Interviewer: The target is a PemK-like, MazF-like toxin of a type II toxin-antitoxin system from Nocardia, possibly just one domain of it, numbered sequentially like the binder: MKTFTTAKNVWLAVGQLWTDIYRDGTRVLLVTDFAEPTTDAKGRARCQVSYRVVVRDGAQTTSARVQRIDADRLADPKLYALVTDPKLLAWVRGVQA
The starting binder is a 118-residue nanobody: EVQLVESGGGLVQPGGSLRLSCAASDYTLSTYAIGWYRQAPGKGREFVAAITRRGTTFYADSVKGRFTISRDNSKNTVYLQMNSLRAEDTAVYYCAAKRHLFTDSAYWGQGTQVTVSS

Here is the predicted structure of the unmutated complex.
């Protein structure tokens, strides 16, 4: 299982579900892959995270479109949060199973 | 601390309707996403419907087309309109107020009983 830990110690892993709290939780993003990490000029690890949108605007989606986001942006607590409600996890995962 | 009160439960025949209400006693619900959950005897609590702060709605597959969630900010209340009720809808129904819909941090109400029986 591929993982990446951000410079601020946020652990990211394939299979995680994240919601866009800056957009009122209208999307849920499934992490599908990580690009090869790089190191910036200040020695900080950087990584692009591949994801699919699996919930959009109140509905599950089966879109195959892969999108990418910087790991530090996905890990920004002002923008995204990990999906942790077990009842809603079952609802989201029912489509993905 | 947010205190939530559900109301509107009762006994109803199959095919009937009920409207549940979720109200807060001491501040504005409009800053929260509101979810409805239910728990039948001997089962875990399951998701029913939710509405975000901006009004986006979510429904479990088992209730789509029959249940409608809405909010009325002038009354500080969220409603669950339940139509075409079936015996399998029998449960205690809970509302939950969350800062963000998909997180596990919630304020819960006490529950209201819905019984669908001939």
């Amino acid at each position: 299982m591929k993982t990446f830990t951000t410079a601020k110690n946020v652990w990211l892993a394939v299979g995680q579900l994240w919601t866009d709290i800056y957009r009122d939780g209208t999307r849920v993003l499934l992490v599908t892959d990580f690009a090869e990490p790089t190191t910036d000029a200040k020695g900080r690890a950087r990584c692009q995270v591949s994801y699919r949108v699996v919930v959009r605007d109140g509905a599950q989606t089966t879109s195959a479109r892969v999108q990418r986001i910087d790991a530090d942006r996905l890990a920004d607590p002002k923008l995204y949060a990990l999906v942790t409600d077990p009842k809603l996890l079952a609802w989201v995962r029912g489509v993905q199973a | 601390e947010v205190q939530l009160v559900e109301s509107g439960g009762g006994l109803v025949q199959p095919g009937g309707s009920l409207r549940l209400s979720c109200a807060a006693s001491d501040y504005t619900l409009s800053t929260y996403a509101i979810g409805w959950y239910r728990q039948a005897p001997g089962k875990g609590r399951e998701f029913v419907a939710a509405i975000t702060r901006r009004g986006t709605t979510f429904y479990a597959d088992s209730v789509k087309g029959r249940f409608t969630i809405s909010r009325d900010n002038s009354k500080n209340t969220v409603y669950l309109q339940m139509n075409s009720l079936r015996a399998e809808d029998t449960a205690v129904y809970y509302c939950a107020a969350k800062r963000h819909l998909f997180t596990d941090s919630a304020y819960w109400g006490q529950g209201t009983q819905v019984t669908v029986s001939s």
Structures and outcomes alike are computed, not measured: every effect reported here rests on how a structure prediction model scores the interface. The first candidate is T56S + K98F. True or false: with these edits, the binder is predicted to bind the target less well than the incumbent, which for now is the starting design.

Designer: In the incumbent, Thr56 in CDR2 touches the target's Thr26 and Asp57, and Lys98 in CDR3 forms a salt bridge with the target's Asp85. True; predicted binding is far weaker, and the incumbent stays. The model finds no reliable placement for this candidate, so there are no new contacts to read. Phenylalanine has no charge to offer Asp85, which may matter, but the pair doesn't separate the two edits.

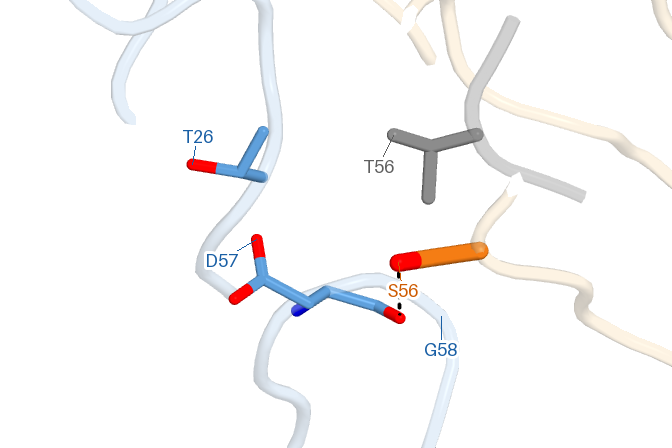
Close-up of T56S, with the old side chain in gray, the new one in orange and the target's Thr26, Asp57 and Gly58 in blue. In every panel, a dashed line is a polar contact in that particular model; the text follows the consensus of the predictions, so the two can differ.

Interviewer: Next, R53H + T103R. What's the predicted effect on binding to the target?

Designer: Arg53, in CDR2, has a salt bridge and a backbone hydrogen bond to the target's Asp24. Thr103, in CDR3, only grazes Ala81, Leu82, Thr84 and Asp85. The word is neutral, so the incumbent stays. His53 hardly meets Asp24, and neighboring Arg54 loses its backbone hydrogen bond there. Arg103, though, lies against Ala81 and its side chain hydrogen-bonds to the backbone of Leu82. Perhaps the gain at one end offsets the loss at the other.

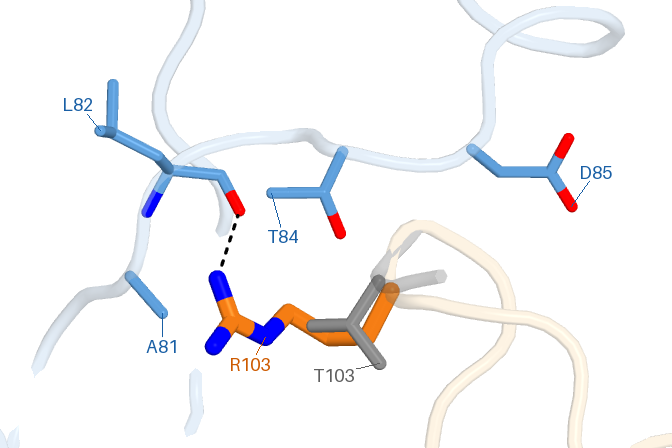
Close-up of T103R beside the target's Ala81, Leu82, Thr84 and Asp85.

Interviewer: Then Y59N + H100V. Briefly: these edits and predicted binding?

Designer: Tyr59, in CDR2, uses its backbone to hydrogen-bond to the target's Trp91. His100, in CDR3, rests on the target's Ile21. No real effect is predicted, and the incumbent stays. Asn59 keeps the backbone bond and Val100 still covers Ile21. That fits the result: a bond made by the backbone can survive a change of side chain, and valine is hydrophobic enough to sit on isoleucine.

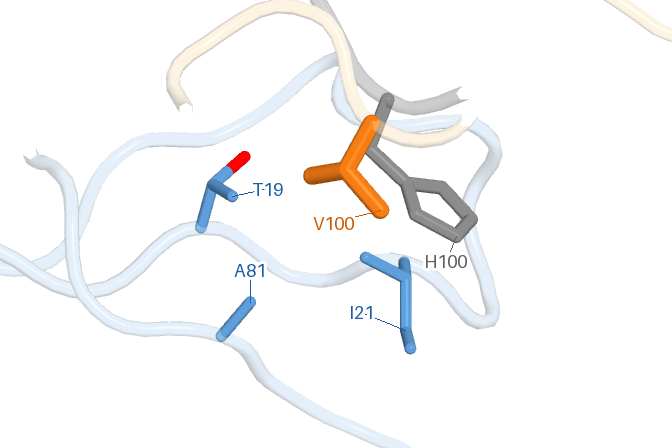
Close-up of H100V beside the target's Thr19, Ile21 and Ala81.

Interviewer: Now T52S + R53H. Is this candidate predicted to bind the target more tightly than the incumbent does?

Designer: Both residues are in CDR2 and both meet Asp24: Thr52 through a hydrogen bond and direct contact, Arg53 through its salt bridge and backbone hydrogen bond. Yes, more tightly, by prediction, so this candidate becomes the incumbent. Ser52 keeps its hydrogen bond, and His53 now makes a side-chain hydrogen bond to Asp24 and touches it. Phe58 and Phe102 of the binder also reach the target's Thr26. That wider contact may make up for the lost salt bridge, though the edits aren't separated.

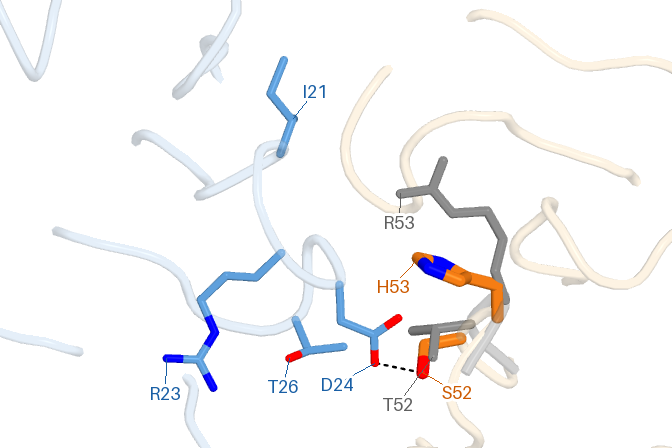
Close-up of T52S and R53H beside the target's Ile21, Arg23, Asp24 and Thr26.

Interviewer: From that new incumbent, S52K + F58T. Describe how this candidate is predicted to bind the target compared with the incumbent.

Designer: Ser52 hydrogen-bonds to Asp24. Phe58, also in CDR2, lies against the target's Thr26, Gly58 and Trp91. The candidate is predicted to bind much more weakly, and the incumbent stays. No trustworthy pose emerges. Lysine's charge should suit Asp24, so the likelier problem is threonine, which is small and has no aromatic ring to set against Trp91. That is a guess, since the edits came together.

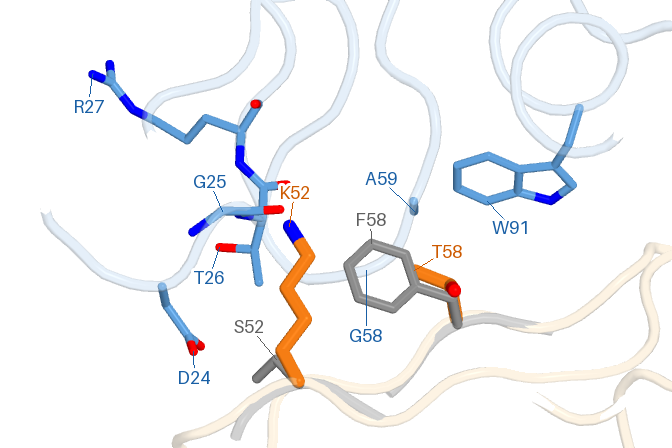
Close-up of S52K and F58T, laid onto the earlier design's pose, near the target's Asp24, Thr26, Gly58 and Trp91.

Interviewer: T103R by itself. True or false: with this edit, the binder is predicted to bind the target less well than the incumbent.

Designer: Thr103 touches only Ala81 of the target here. False; it is predicted to bind better, and T103R is carried forward. Arg103 keeps the contact with Ala81 and adds a side-chain hydrogen bond to the backbone of Leu82. This time the edit stands alone, so the gain is its own. Arginine's longer, polar side chain probably makes that extra bond possible.

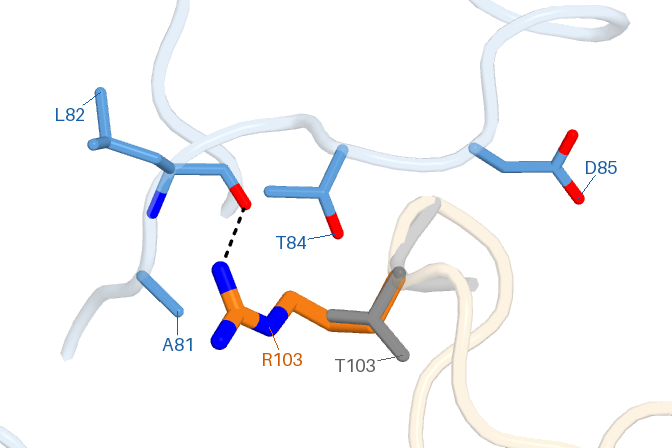
Close-up of T103R in the later design, beside the target's Ala81, Leu82, Thr84 and Asp85.

Interviewer: S52G next. What's the predicted effect on binding to the target?

Designer: Ser52 still has its hydrogen bond to Asp24. The word is negative, and strongly so; the incumbent stays. The model can't place this binder with confidence. Glycine has no side chain to hydrogen-bond with and makes a loop more flexible, and either could contribute.

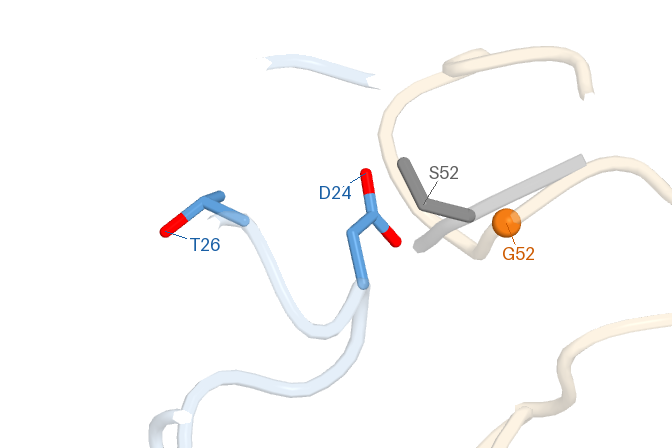
Close-up of S52G beside the target's Asp24 and Thr26.

Interviewer: T57N + L101W. Briefly: these edits and predicted binding?

Designer: Thr57, in CDR2, makes only slight contact with the target's Gly58. Leu101, in CDR3, sits on the target's Leu88. Together the edits impair predicted binding severely, and the incumbent stays. The interface isn't resolved well enough to list contacts. Tryptophan is much bulkier than leucine and may not fit against Leu88, but T57N can't be ruled out as a cause.

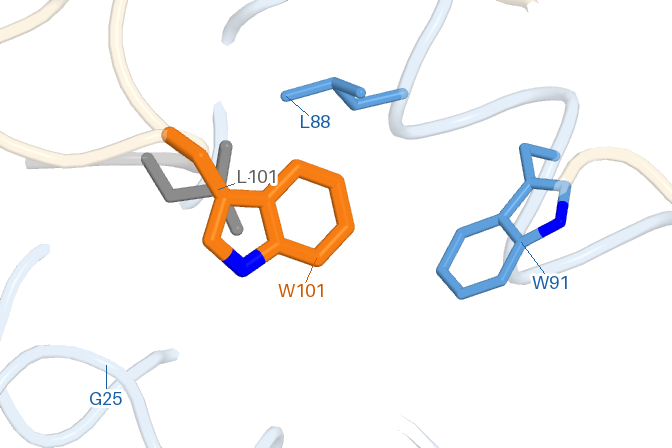
Close-up of L101W beside the target's Gly25, Leu88 and Trp91.

Interviewer: F58L, a single edit. Is this candidate predicted to bind the target more tightly than the incumbent does?

Designer: Phe58 is in contact with Thr26, Gly58 and Trp91 of the target. No, far less tightly, by prediction, and the incumbent stays. The pose is too uncertain to read. Leucine is hydrophobic too, so greasiness alone doesn't seem to be enough; the missing aromatic ring is the likely difference.

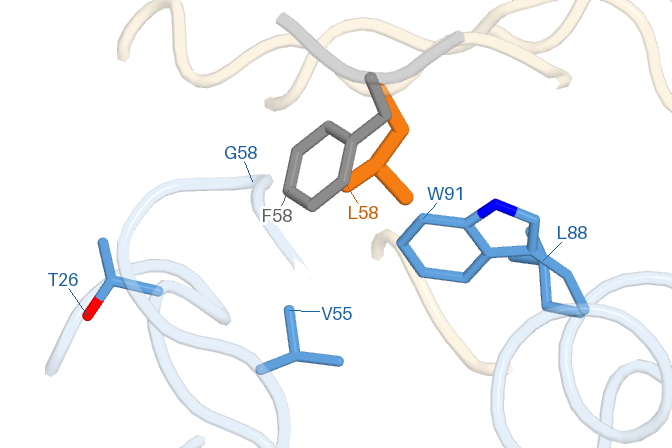
Close-up of F58L beside the target's Thr26, Val55, Gly58, Leu88 and Trp91.

Interviewer: R54T + T56I, both in CDR2. Describe how this candidate is predicted to bind the target compared with the incumbent.

Designer: Arg54 touches Asp24 and hydrogen-bonds to it through its backbone, while Thr56 covers Thr26 and Asp57. The candidate is predicted to bind more tightly, and it becomes the incumbent. Thr54 now hydrogen-bonds to Asp24 with its side chain, and Ile56 holds the same two target residues as before. Ser52 loses its hydrogen bond to Asp24, evidently at a bearable price. Isoleucine's larger hydrophobic surface may help, but neither edit can be credited alone.

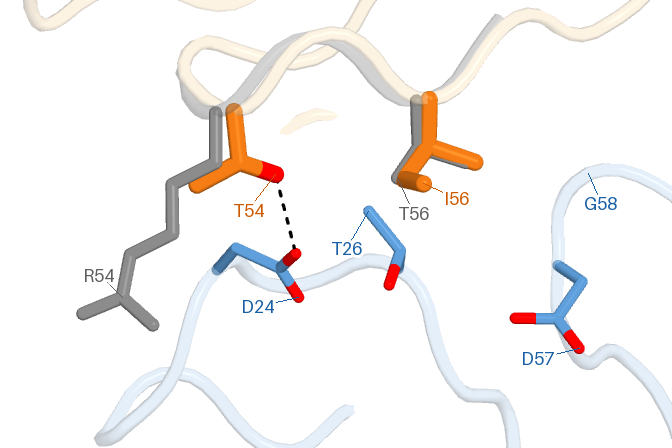
Close-up of R54T and T56I beside the target's Asp24, Thr26, Asp57 and Gly58.

Interviewer: On to F102N, in CDR3. True or false: with this edit, the binder is predicted to bind the target less well than the incumbent.

Designer: Phe102 touches Thr19, Thr26, Val28, Val83, Leu88, Trp91 and Val92 of the target, and its backbone pairs with the backbones of Thr84 and Asp85. True; predicted binding is far weaker, and the incumbent stays. No dependable pose is left. Asparagine is small and polar, a likely mismatch for a mostly hydrophobic pocket.

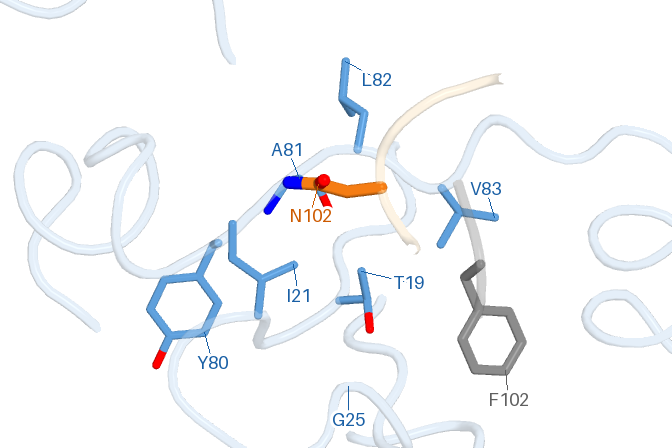
Close-up of F102N, laid onto the earlier design's pose, near the target's Thr19, Ile21, Ala81 and Val83.

Interviewer: D104L, also in CDR3. What's the predicted effect on binding to the target?

Designer: Asp104 makes a backbone hydrogen bond to Thr84 and touches both Thr84 and Asp85, even though Asp85 carries the same negative charge. The word is negative, by a wide margin, and the incumbent stays. The model offers no firm placement. Removing a like charge might have been expected to help, so the contacts don't explain this well; perhaps the spot simply needs a polar side chain.

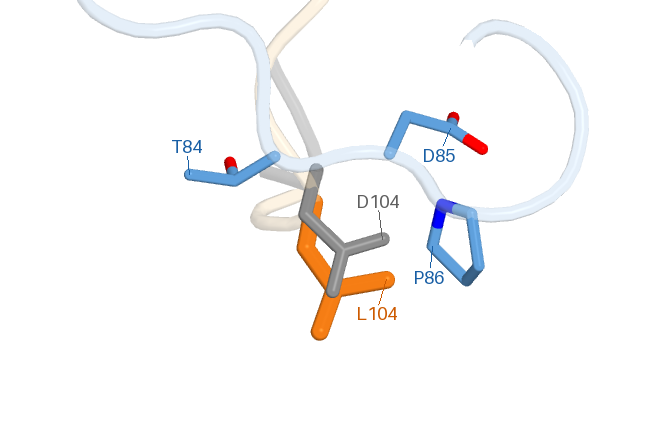
Close-up of D104L beside the target's Thr84, Asp85 and Pro86.

Interviewer: F58V. Briefly: this edit and predicted binding?

Designer: Phe58 still lies on Thr26, Gly58 and Trp91. The edit impairs predicted binding badly, and the incumbent stays. Again the complex can't be modelled with confidence. Valine is smaller than phenylalanine and has no ring, so it probably leaves Trp91 poorly covered.

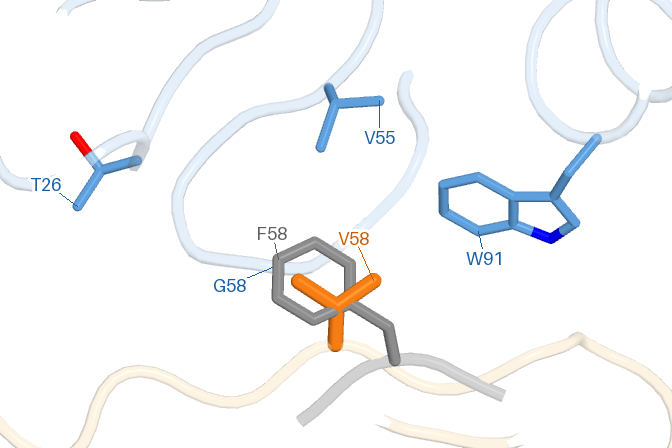
Close-up of F58V beside the target's Thr26, Val55, Gly58 and Trp91.

Interviewer: I56H + D104Y. Is this candidate predicted to bind the target more tightly than the incumbent does?

Designer: Ile56 covers Thr26 and Asp57; Asp104 has its backbone bond to Thr84 and its contacts with Thr84 and Asp85. No, much less tightly, by prediction, and the incumbent stays. The predicted pose is unreliable. Tyrosine is far larger than aspartate and may crowd the site, but histidine at 56 could equally be involved.

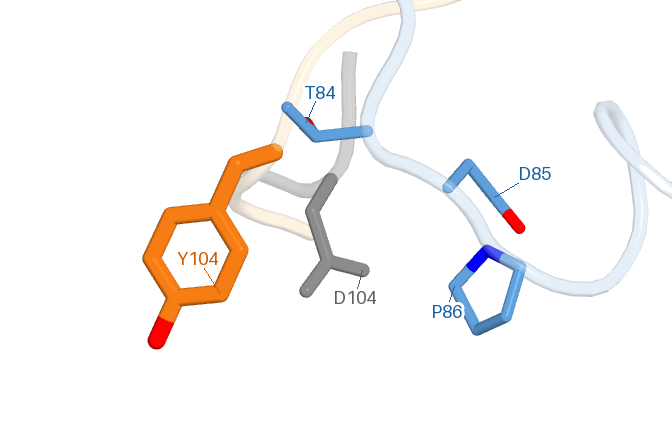
Close-up of D104Y beside the target's Thr84, Asp85 and Pro86.

Interviewer: F58Y + R103I. Describe how this candidate is predicted to bind the target compared with the incumbent.

Designer: Phe58 meets Thr26, Gly58 and Trp91, while Arg103 touches Ala81 and hydrogen-bonds to the backbone of Leu82. The candidate is predicted to bind much more weakly, and the incumbent stays. No clear pose comes out. Isoleucine can't make arginine's side-chain hydrogen bond, and tyrosine brings a polar hydroxyl to a largely hydrophobic contact. Which of these matters more is unknown.

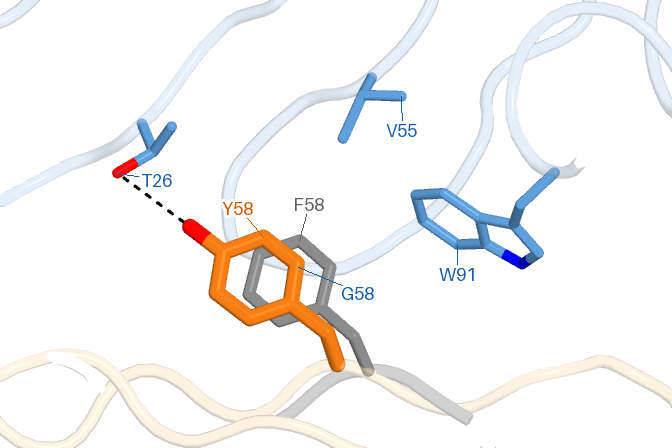
Close-up of F58Y beside the target's Thr26, Val55, Gly58 and Trp91.

Interviewer: F102P. True or false: with this edit, the binder is predicted to bind the target less well than the incumbent.

Designer: Phe102 is the residue with the broad hydrophobic contact, from Thr19 to Val92, and the backbone pairing with Thr84 and Asp85. True; predicted binding is far weaker, and the incumbent stays. The model loses its grip on the binding mode. Proline is smaller and not aromatic, so it probably can't fill the space phenylalanine does.

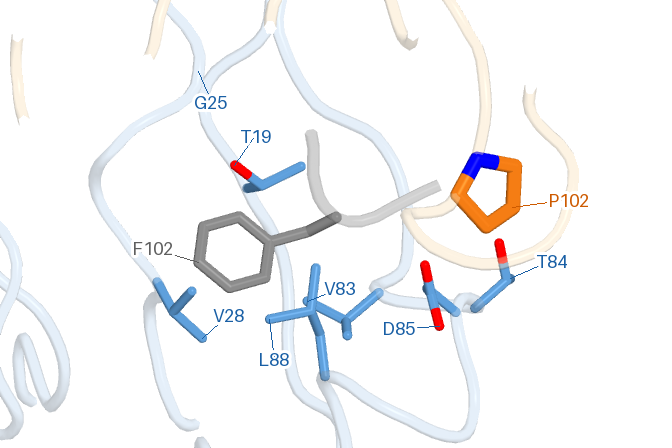
Close-up of F102P, laid onto the earlier design's pose, near the target's Thr19, Val28, Val83, Thr84 and Leu88.

Interviewer: L101W + D104V. What's the predicted effect on binding to the target?

Designer: Leu101 sits on Leu88, and Asp104 holds Thr84 and Asp85 as before. The word is negative, again by a lot, and the incumbent stays. There is no solid pose to inspect. A bulkier residue at 101 and the loss of a polar one at 104 are both plausible causes, and this pair can't tell them apart.

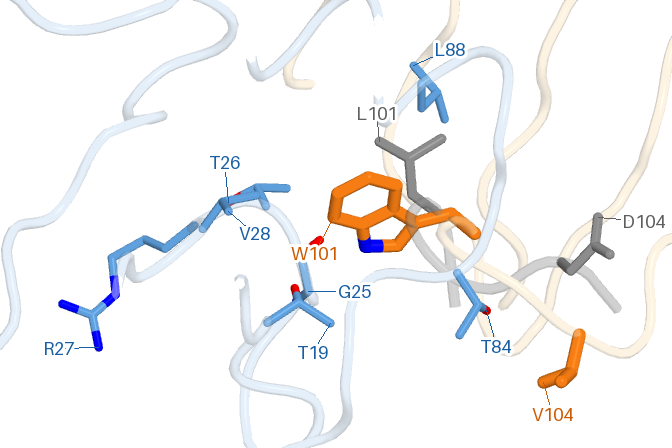
Close-up of L101W and D104V, laid onto the earlier design's pose, near the target's Thr19, Val28, Thr84 and Leu88.

Interviewer: And F58W + F102W. Briefly: these edits and predicted binding?

Designer: The two phenylalanines share Thr26 and Trp91; Phe58 also meets Gly58, and Phe102 has its wider pocket and backbone pairing. The edits impair predicted binding severely, and the incumbent stays. Here the contacts can be read. Trp58 keeps Gly58 and Trp91 but loses Thr26. Trp102 keeps most of its pocket and gains hydrogen bonds to Thr19 and the backbone of Gly25, yet loses Thr26 and the backbone bond with Asp85. Thr54 also comes away from Asp24. Those losses look modest, so the contacts don't fully explain so large a drop; tryptophan's extra bulk may strain the fit.

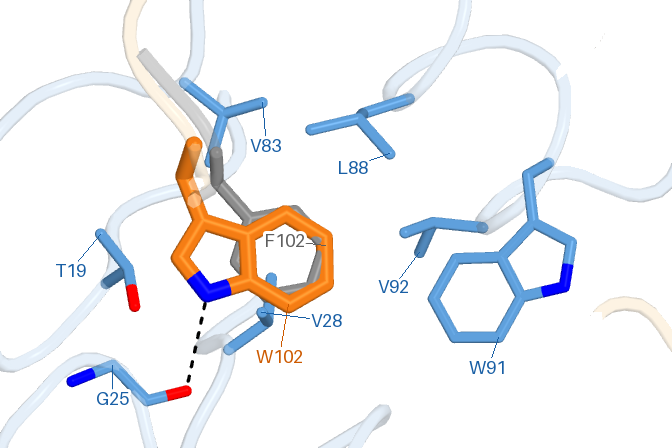
Close-up of F102W beside the target's Thr19, Gly25, Val28, Val83, Leu88, Trp91 and Val92.

Interviewer: So which design finishes as the overall best?

Designer: The one that took over with R54T + T56I. Against the start it carries T52S, R53H, R54T, T56I and T103R, and it is predicted to bind far better than the starting design: EVQLVESGGGLVQPGGSLRLSCAASDYTLSTYAIGWYRQAPGKGREFVAAISHTGITFYADSVKGRFTISRDNSKNTVYLQMNSLRAEDTAVYYCAAKRHLFRDSAYWGQGTQVTVSS

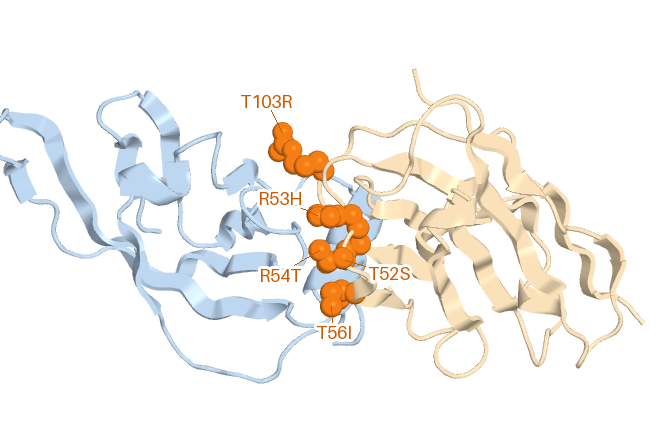
The whole final complex, with the target in pale blue, the binder in pale orange and the side chains that differ from the start as orange spheres.

Interviewer: What does this target want from a binder?

Designer: Above all, the predictions favor phenylalanine at 102, set into the hydrophobic pocket around Val28, Val83, Leu88 and Trp91; asparagine and proline each fail there alone. They favor phenylalanine at 58 too, against Trp91, since leucine and valine each fail alone. Tyrosine at 58, and tryptophan at either position, did poorly only in company, so those verdicts are less certain.

Near Asp24, small polar side chains at 52, 53 and 54 do well in the predictions. Glycine at 52 is best avoided, though serine's hydrogen bond there isn't indispensable. At 56, isoleucine belongs to the best design, without proof that it helps by itself.

Toward the other end, arginine at 103 has the clearest individual gain, reaching the backbone of Leu82. Aspartate at 104 is worth keeping despite its like-charged neighbor, Asp85: leucine fails there alone, and tyrosine and valine fail in pairs. Lysine at 98, facing Asp85, and leucine at 101, on Leu88, also look worth keeping, but their replacements were only tried alongside other edits. Positions 59 and 100 seem more tolerant, having accepted asparagine and valine together with little predicted change.